Two-helix minibinder against an FCD domain-containing protein from *Rhizobium*

The binder covers a mostly helical face of the target, an FCD domain-containing protein from unclassified *Rhizobium*. The face is built from the target's first helix, a middle stretch of helix and loop, and a late helix. Nonpolar side chains run along it, with acidic and basic groups scattered among them. Both the structures and the binding outcomes below were computed, and nothing here has been tested in the laboratory.

Target sequence: MRVLIEKEALRLSMLKGNDAWEANILGTYHRMDRLQTRLGAEYYLSEDWAVLHSAFHSSLVSACDSPNLVEIRHQLFERAHRYRRMSSQFRPKWREKTAEHTEIMSAVLERQEMKALQLIDLHIRETTRNVIMHAGHLFTEHQDEIDKALRHDVAAEAESLGR

Starting binder, 92 residues: HPPSERTEINAVIIPLLSIMIREAEAEMARLTRIIAQLAAAIAATDDEDKKEQLREVYTEIIELLIDLRWEYVFLLRMYEKIERQVEEEEAQ

A model of the two together, with the target as the first chain:
Amino acid sequence: MRVLIEKEALRLSMLKGNDAWEANILGTYHRMDRLQTRLGAEYYLSEDWAVLHSAFHSSLVSACDSPNLVEIRHQLFERAHRYRRMSSQFRPKWREKTAEHTEIMSAVLERQEMKALQLIDLHIRETTRNVIMHAGHLFTEHQDEIDKALRHDVAAEAESLGR
Amino acid sequence: HPPSERTEINAVIIPLLSIMIREAEAEMARLTRIIAQLAAAIAATDDEDKKEQLREVYTEIIELLIDLRWEYVFLLRMYEKIERQVEEEEAQ
């Protein structure tokens, strides 16, 4: 689960981060927020916004001083980026993420470790949950068709074996 | 000689990777079951609009499984790489 790696990288960054690290976080947030404002309600469909969003999250963990954490996190975050784009078409809730990013940034800059780890955990898990919930919703709508098809397959299999 | 700070961090990363690898295996199995259920539902559905909706979900779940398989292979490579790094420092 990506959240475990992200939380460790964030914890180390908050421990080791200096004023330059803090300034970079503010800069990446500002660029992401400015573009989001220009794009309006469907900002989450923009590839340019996705790049700035990735840069913001990378800045939070940039002080962890572990090449392996950076490599693992980079690859996992790049995959989640594509996954996030695919899930966005199903999400009115993406419009609320601005408040979450501000809250994460404030907790990190204030070295509120427990709060920052909780917020980043929730942020990552909510993105994954939204895609799974959408898939699950479609299954619920078609559950009768799925159950019928499963019962038919079992009956056909039993006839084949019983010959 | 006490282990370097990076080796101590690597020793923390290894068990995290073990958890992530096991979770990836479980999720791949779950997605495989969902794909089978979707294929059966598509075959049983007569309504063309509903059938097409199911096909769109089926395609999305296939793409998620492909991405997850790539992630699984990557996690295995990182696990082996980091284990080697820890062993090499301990041999010094």
């Amino acid at each position: 689960m990506r959240v475990l790696i992200e939380k460790e990288a964030l914890r180390l960054s908050m421990l080791k981060g200096n004023d330059a690290w803090e300034a970079n976080i503010l800069g990446t947030y500002h660029r992401m927020d400015r573009l989001q404002t220009r794009l309006g309600a469907e900002y989450y469909l923009s590839e340019d916004w996705a790049v700035l969003h990735s840069a913001f999250h990378s800045s939070l963990v940039s002080a962890c001083d572990s090449p392996n954490l950076v490599e693992i996190r980079h690859q996992l975050f790049e995959r989640a980026h594509r996954y996030r784009r695919m899930s966005s078409q199903f999400r009115p809730k993406w419009r609320e993420k601005t408040a979450e990013h501000t809250e994460i940034m404030s907790a990190v800059l204030e070295r509120q470790e427990m709060k920052a780890l909780q917020l980043i955990d929730l942020h990552i898990r909510e993105t994954t949950r939204n895609v799974i919930m959408h898939a699950g919703h479609l299954f619920t709508e078609h559950q009768d068709e799925i159950d019928k098809a499963l019962r038919h397959d079992v009956a056909a299999e039993a006839e084949s074996l019983g010959r | 000689h006490p282990p370097s700070e990076r080796t101590e961090i690597n020793a923390v990363i290894i068990p995290l990777l073990s958890i992530m690898i096991r979770e990836a295996e479980a999720e791949m199995a779950r997605l495989t079951r969902i794909i089978a259920q979707l294929a059966a539902a598509i075959a049983a559905t007569d309504d063309e609009d509903k059938k097409e909706q199911l096909r769109e979900v089926y395609t999305e779940i296939i793409e998620l499984l492909i991405d997850l398989r790539w992630e699984y292979v990557f996690l295995l490579r990182m696990y082996e790489k980091i284990e080697r790094q820890v062993e090499e420092e301990e041999a010094q």

The starting binder laid two long helices on this face. On helix 1, E5 paired with target K16, L16 sat against target L4, I5 and E8, and I34 and L38 met target F139. On helix 2, V57 touched target L138, D67 paired with target R79, and M78 lay over target N68, E71 and I72. Each candidate below changed the working design at three positions, and its mutations were kept only if it was predicted to bind better.

1. The first candidate carried R6E/L16F/V57F. R6 had formed a salt bridge with target D65 and touched P67, L16 had rested on target L4, I5 and E8, and V57 on target L138. The trio was predicted to be tolerated, with no clear gain or loss, so the working design stayed as it was. E6 lost its steady contacts, while F16 kept those of L16 and F57 added target F139 to L138. The retained nonpolar contacts may have offset the lost salt bridge.

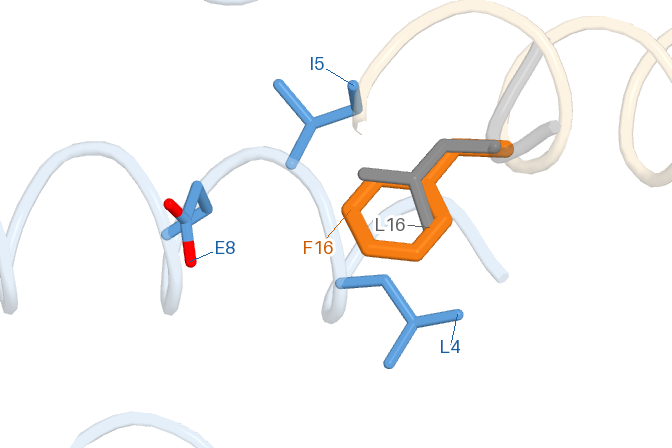
L16F beside target L4, I5 and E8, with the old side chain in gray, the new one in orange and the target's residues in blue. Dashes in these pictures mark polar contacts in a single prediction; the text follows the consensus of the predictions, so the two can differ.

2. Next came M20W/M78I/I82Y. M20 had touched target M1 and I5, M78 had covered target N68, E71 and I72, and I82 had leaned on target N68. This candidate was predicted to bind worse and was dropped. W20 reached target L4, I5 and L69, and Y82 gained a hydrogen bond to target N68, but I78 kept only target I72. The binder also shifted, losing the E5 salt bridge to target K16 and the contact of I9 with target L12. Those losses may explain the result, though no single mutation can be blamed.

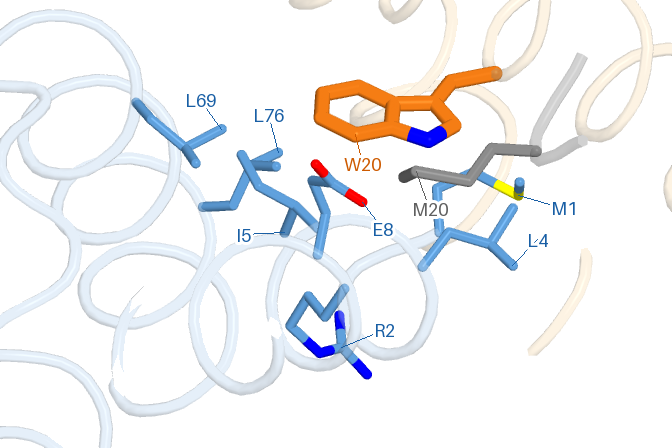
M20W near target M1, R2, L4, I5, E8, L69 and L76.

3. Q53L/E71Y/M78R followed. Q53 had only grazed target H142, E71 had rested on target L76, and M78 had spanned target N68, E71 and I72. The combination was predicted to be severely damaging, and the working design was unchanged. The model gave no dependable placement for the binder, so the new contacts can't be read. One possible factor is that R78 put a charge where M78 had met nonpolar I72.

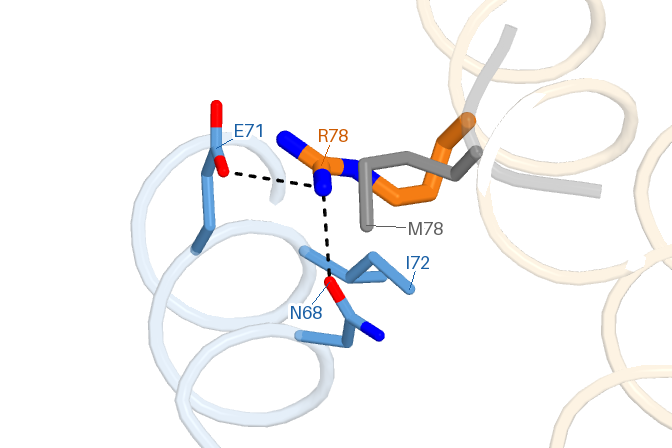
M78R near target N68, E71 and I72.

4. L54Y/V57D/M78Y changed three contact residues of helix 2: L54 had met target H142, V57 target L138, and M78 target N68, E71 and I72. The candidate was predicted to bind worse, and none of it was carried forward. Y54 moved to target L138, D57 paired with target R91 and touched H134, and Y78 made a hydrogen bond to target N68 while keeping I72. The pose shifted again, with the E5 salt bridge and the I9 contact lost. An acidic D57 was probably a poor substitute for V57 beside nonpolar L138, but the three effects can't be separated.

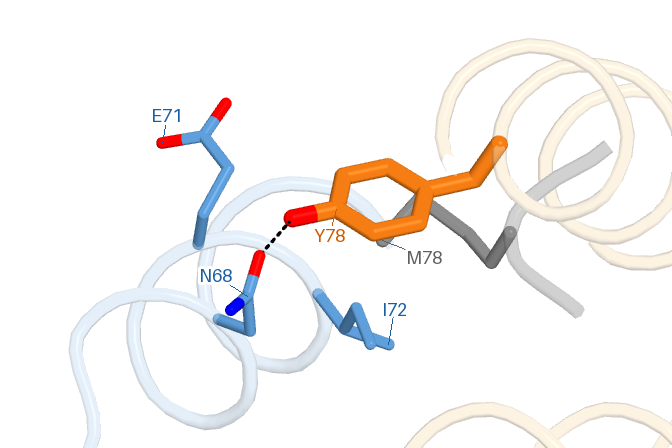
M78Y near target N68, E71 and I72.

5. On helix 1, I9A/L38V/A40L was tried. I9 had sat against target L12 and L38 against target F139, while A40 had made only slight contact with target A149 and D153. Binding was predicted to be worse, so the working design stood. A9 and V38 were left with marginal contacts, and L40 gained little beyond a light touch on target L150. Lost nonpolar contact at the two shortened side chains is the likeliest reason.

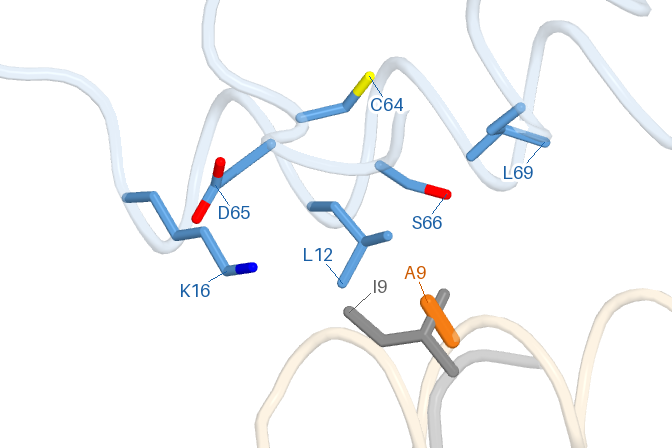
I9A near target L12, K16, C64, D65, S66 and L69.

6. The next candidate was L16Y/I61L/Q85S. L16 had rested on target L4, I5 and E8, I61 had skimmed target A135, and Q85 had made a hydrogen bond to target N68. It was predicted to bind far worse and was set aside. No reliable pose emerged, so the contacts offer no explanation. The hydroxyl of Y16 may have been unwelcome beside nonpolar L4 and I5, but that is only an inference.

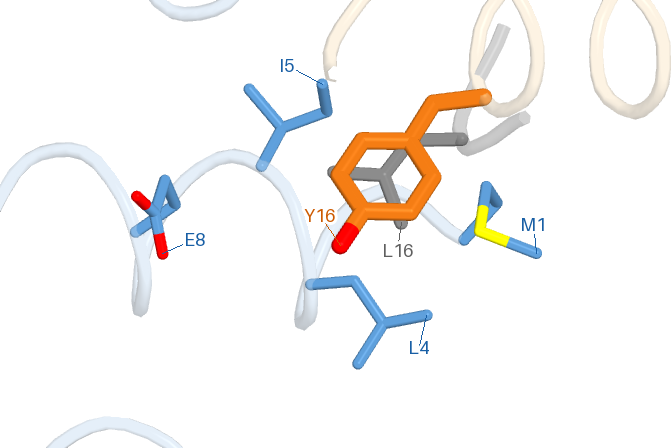
L16Y near target M1, L4, I5 and E8.

7. I9M/L16F/E71R came next. I9 had touched target L12, L16 target L4, I5 and E8, and E71 target L76. This set, too, was predicted to be severely damaging, and the working design was kept. Again the binder had no trustworthy placement. L16F had been tolerated in another combination, which hints at the other two mutations without proving it. E71R, like E71Y before it, removed a negative charge from a side of the interface where the target carries R79, and this may have hurt.

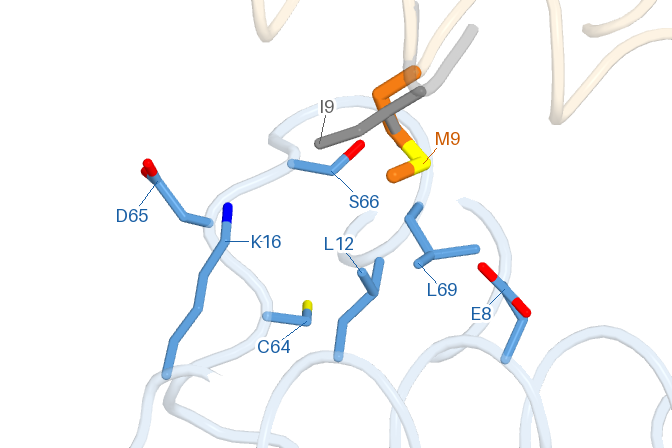
I9M near target E8, L12, K16, C64, D65, S66 and L69.

8. Q53R/E60D/F74H altered helix 2 at three points. Q53 had little contact with target H142, E60 had none that was steady, and F74 had lain against target I72 and Q75. The outcome was predicted to be far worse, and the mutations were discarded. The pose was too uncertain to show what replaced the old contacts. H74 is more polar than F74, so it may have suited nonpolar I72 less well.

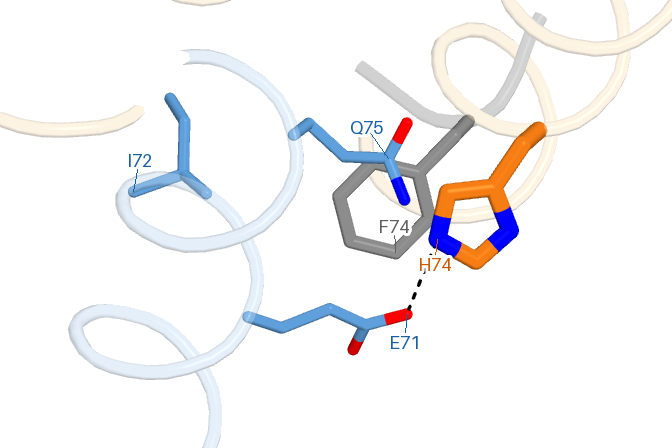
F74H near target E71, I72 and Q75.

9. With L17M/Q37Y/V57L, the old residues had touched target I72, I146 and L138, respectively. The candidate was predicted to bind worse, leaving the working design in place. Yet M17 and L57 held the same contacts, and Y37 extended from target I146 to F139 and L150. W70 lost its contact with target R79, but F74 gained one with target E71. The contacts do not account for the drop.

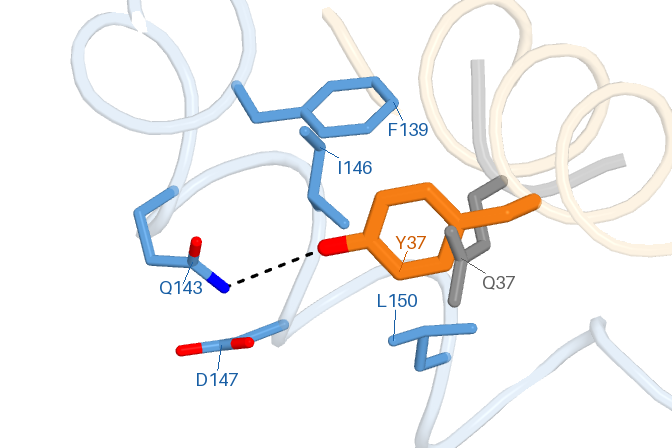
Q37Y near target F139, Q143, I146, D147 and L150.

10. I19Y/D67Y/M78L was next. I19 had touched target L4, D67 had formed a salt bridge with target R79, and M78 had covered target N68, E71 and I72. Binding was predicted to be far worse, and nothing was kept. Y19 still met target L4, Y67 turned to target A80 and Y83, and L78 retained only target I72. The binder shifted, and E5 and I9 once more lost target K16 and L12. That loss is a plausible contributor, but the cause can't be assigned to one mutation.

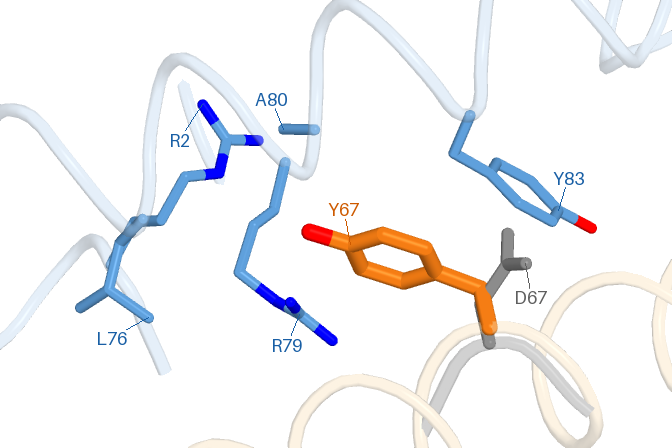
D67Y near target R2, L76, R79, A80 and Y83, with the old binder laid onto the new pose.

11. E23L/L64A/M78Y replaced residues that had touched target M1, target Y83, and target N68, E71 and I72, in that order. The trio was predicted to be strongly damaging, so the working design did not change. L23 moved to target L4, and Y78 kept E71 and I72 while gaining a hydrogen bond to N68. A64 had no steady contact, and the pose shifted with the same losses at E5 and I9. The small A64 probably left target Y83 poorly covered, although the other changes may also have mattered.

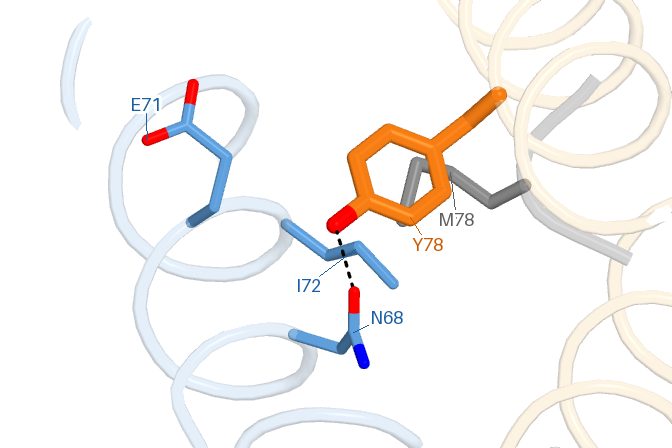
M78Y near target N68, E71 and I72.

12. M20E/T45V/Y58K combined a helix 1 residue that had touched target M1 and I5, a loop residue that had only brushed target E145, and Y58, which had no steady contact. This candidate was predicted to bind better, and all three mutations entered the working design. E20 lay against target R2 and L4 and made a hydrogen bond to the backbone of L4. V45 settled against target E145, while K58 still touched nothing steadily. The pose shifted, bringing L17 to target I5 and Q37 to target F139. A negative charge near R2 is a likely benefit, but the trio was not separated.

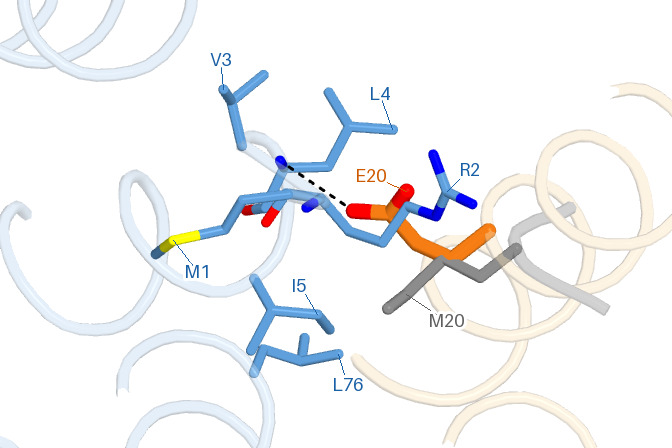
M20E near target M1, R2, V3, L4, I5 and L76.

13. L17I/E20M/A40M was then built on that design. L17 had touched target I5 and I72, E20 had met target R2 and L4 with its hydrogen bond, and A40 had lightly touched target A149 and L150. The change was predicted to bind worse, and E20 therefore stayed. I17 kept only target I72, M20 only I5, and M40 gained firmer contact with L150. Losing the charge and hydrogen bond of E20 probably contributed, though L17I may have as well.

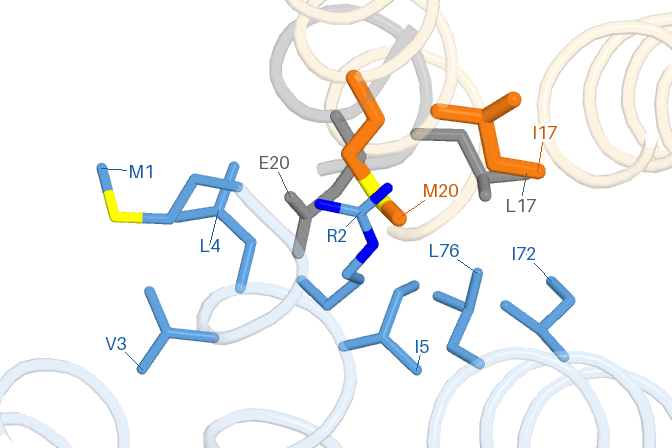
L17I and E20M near target M1, R2, V3, L4, I5, I72 and L76.

14. In R6Q/E63L/D67M, three charged residues gave way to uncharged ones. R6 had paired with target D65 and touched P67, E63 had paired with target R82, and D67 had paired with R82 and lain against R79. The trio was predicted to be advantageous and was carried forward whole. Q6 made a hydrogen bond to the backbone of target D65, L63 covered target Y83 and M86, and M67 met target R79, A80 and Y83. E20 also gained a salt bridge with target R2. Nonpolar L63 and M67 probably suited the area around Y83 better than two acids did.

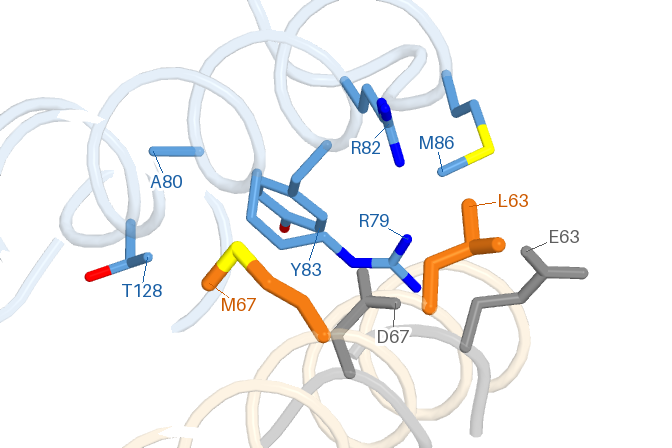
E63L and D67M near target R79, A80, R82, Y83, M86 and T128.

15. E60Q/I66N/W70D followed. In the new working design, E60 had hydrogen bonds to target S87 and S88 and also lay against Q89 and V131, I66 had no steady contact, and W70 covered target Q75 and R79. The candidate was predicted to be tolerated, at about the same level, so it did not replace the working design. Q60 held target S87, reached F90, and made a hydrogen bond to Y83 through its own backbone. N66 stayed without contact, and D70 formed a salt bridge with target R79. That salt bridge may have compensated for the lost surface of W70.

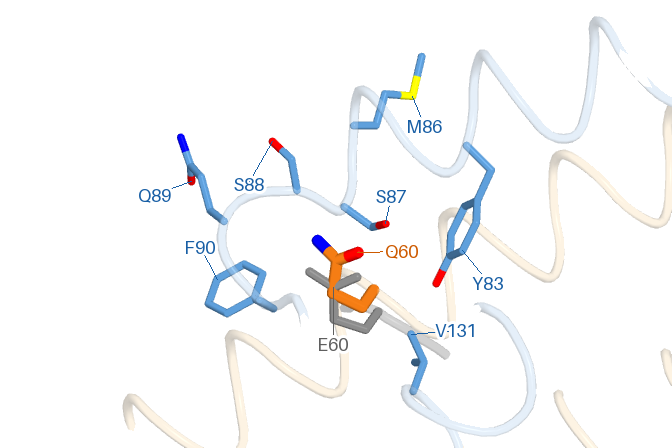
E60Q near target Y83, M86, S87, S88, Q89, F90 and V131.

16. E20Q/A24Q/I61M returned to helix 1 and one point on helix 2. E20 had formed a salt bridge with target R2 and hydrogen bonds to the backbone of V3 and L4. A24 had just reached R2, and I61 had only slight contact with target V131 and A135. Binding was predicted to be worse, and the working design was retained. Q20 turned to target M1, with a hydrogen bond to its backbone, Q24 had no steady contact, and M61 gained target A135 and F139. The loss of negative charge opposite R2 is the simplest explanation.

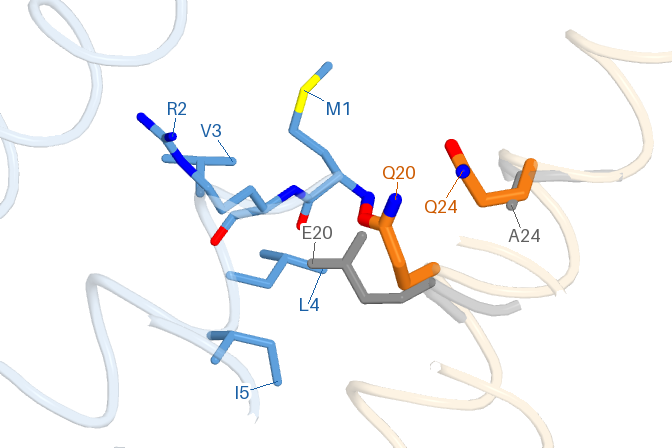
E20Q and A24Q near target M1, R2, V3, L4 and I5.

17. The last candidate was I34E/I61R/W70D. I34 had lightly touched target F139, I61 had skimmed target V131 and A135, and W70 had covered target Q75 and R79. It was predicted to be neutral overall, so the working design stood. E34 still grazed F139, R61 had no steady contact, and D70 formed salt bridges with target R79 and R82. The pose shifted, and E20 lost its salt bridge with R2. The new pairing at D70 may have balanced such losses.

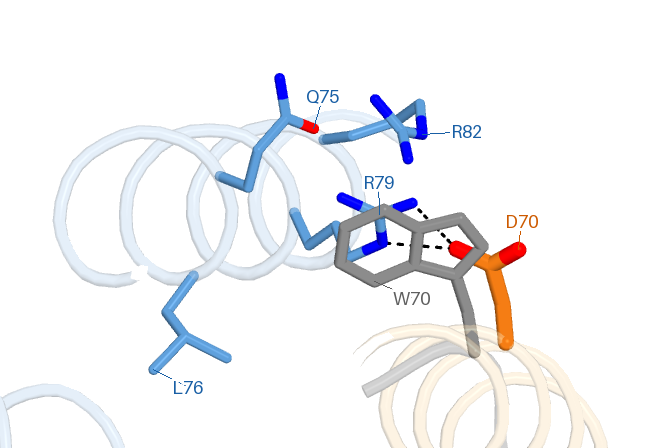
W70D near target Q75, L76, R79 and R82.

The overall best was thus the working design from paragraph 14, with R6Q, M20E, T45V, Y58K, E63L and D67M. It was predicted to bind far better than the starting binder.

Final binder: HPPSEQTEINAVIIPLLSIEIREAEAEMARLTRIIAQLAAAIAAVDDEDKKEQLREVKTEIILLLIMLRWEYVFLLRMYEKIERQVEEEEAQ

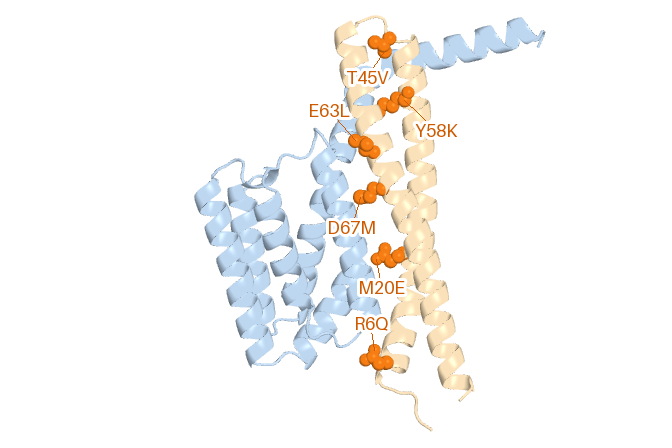
The whole final complex, with the target in pale blue, the binder in pale orange, and the side chains that differ from the start as orange spheres.

What this target wants from a binder

The predictions favor a negatively charged residue at position 20, facing target R2 and the backbone of V3 and L4. Candidates with M, W or Q there all fared worse than those with E, although other mutations always came along. Around target Y83 and M86, nonpolar L63 and M67 are favored over the original acids, with L64 kept beside them. Nonpolar character alone is no guarantee, since D67Y appeared in a much weaker candidate.

M78 is best left alone: I, L, R and Y were each tried there, always in losing combinations. I9 against target L12, L17 against I5 and I72, and F74 against I72 and Q75 also look worth keeping. At position 16, L is the safer choice, because F was tolerated once but Y was not. E71 should probably stay acidic.

Some positions have more room. W70D was tolerated twice, trading broad contact for a salt bridge with R79, and R6 could become Q without apparent harm. The main things to avoid are shortened nonpolar side chains at the core contacts and shifts that pull E5 and I9 away from target K16 and L12. Because every candidate changed three residues at once, these lessons are best treated as leads for single-mutation tests.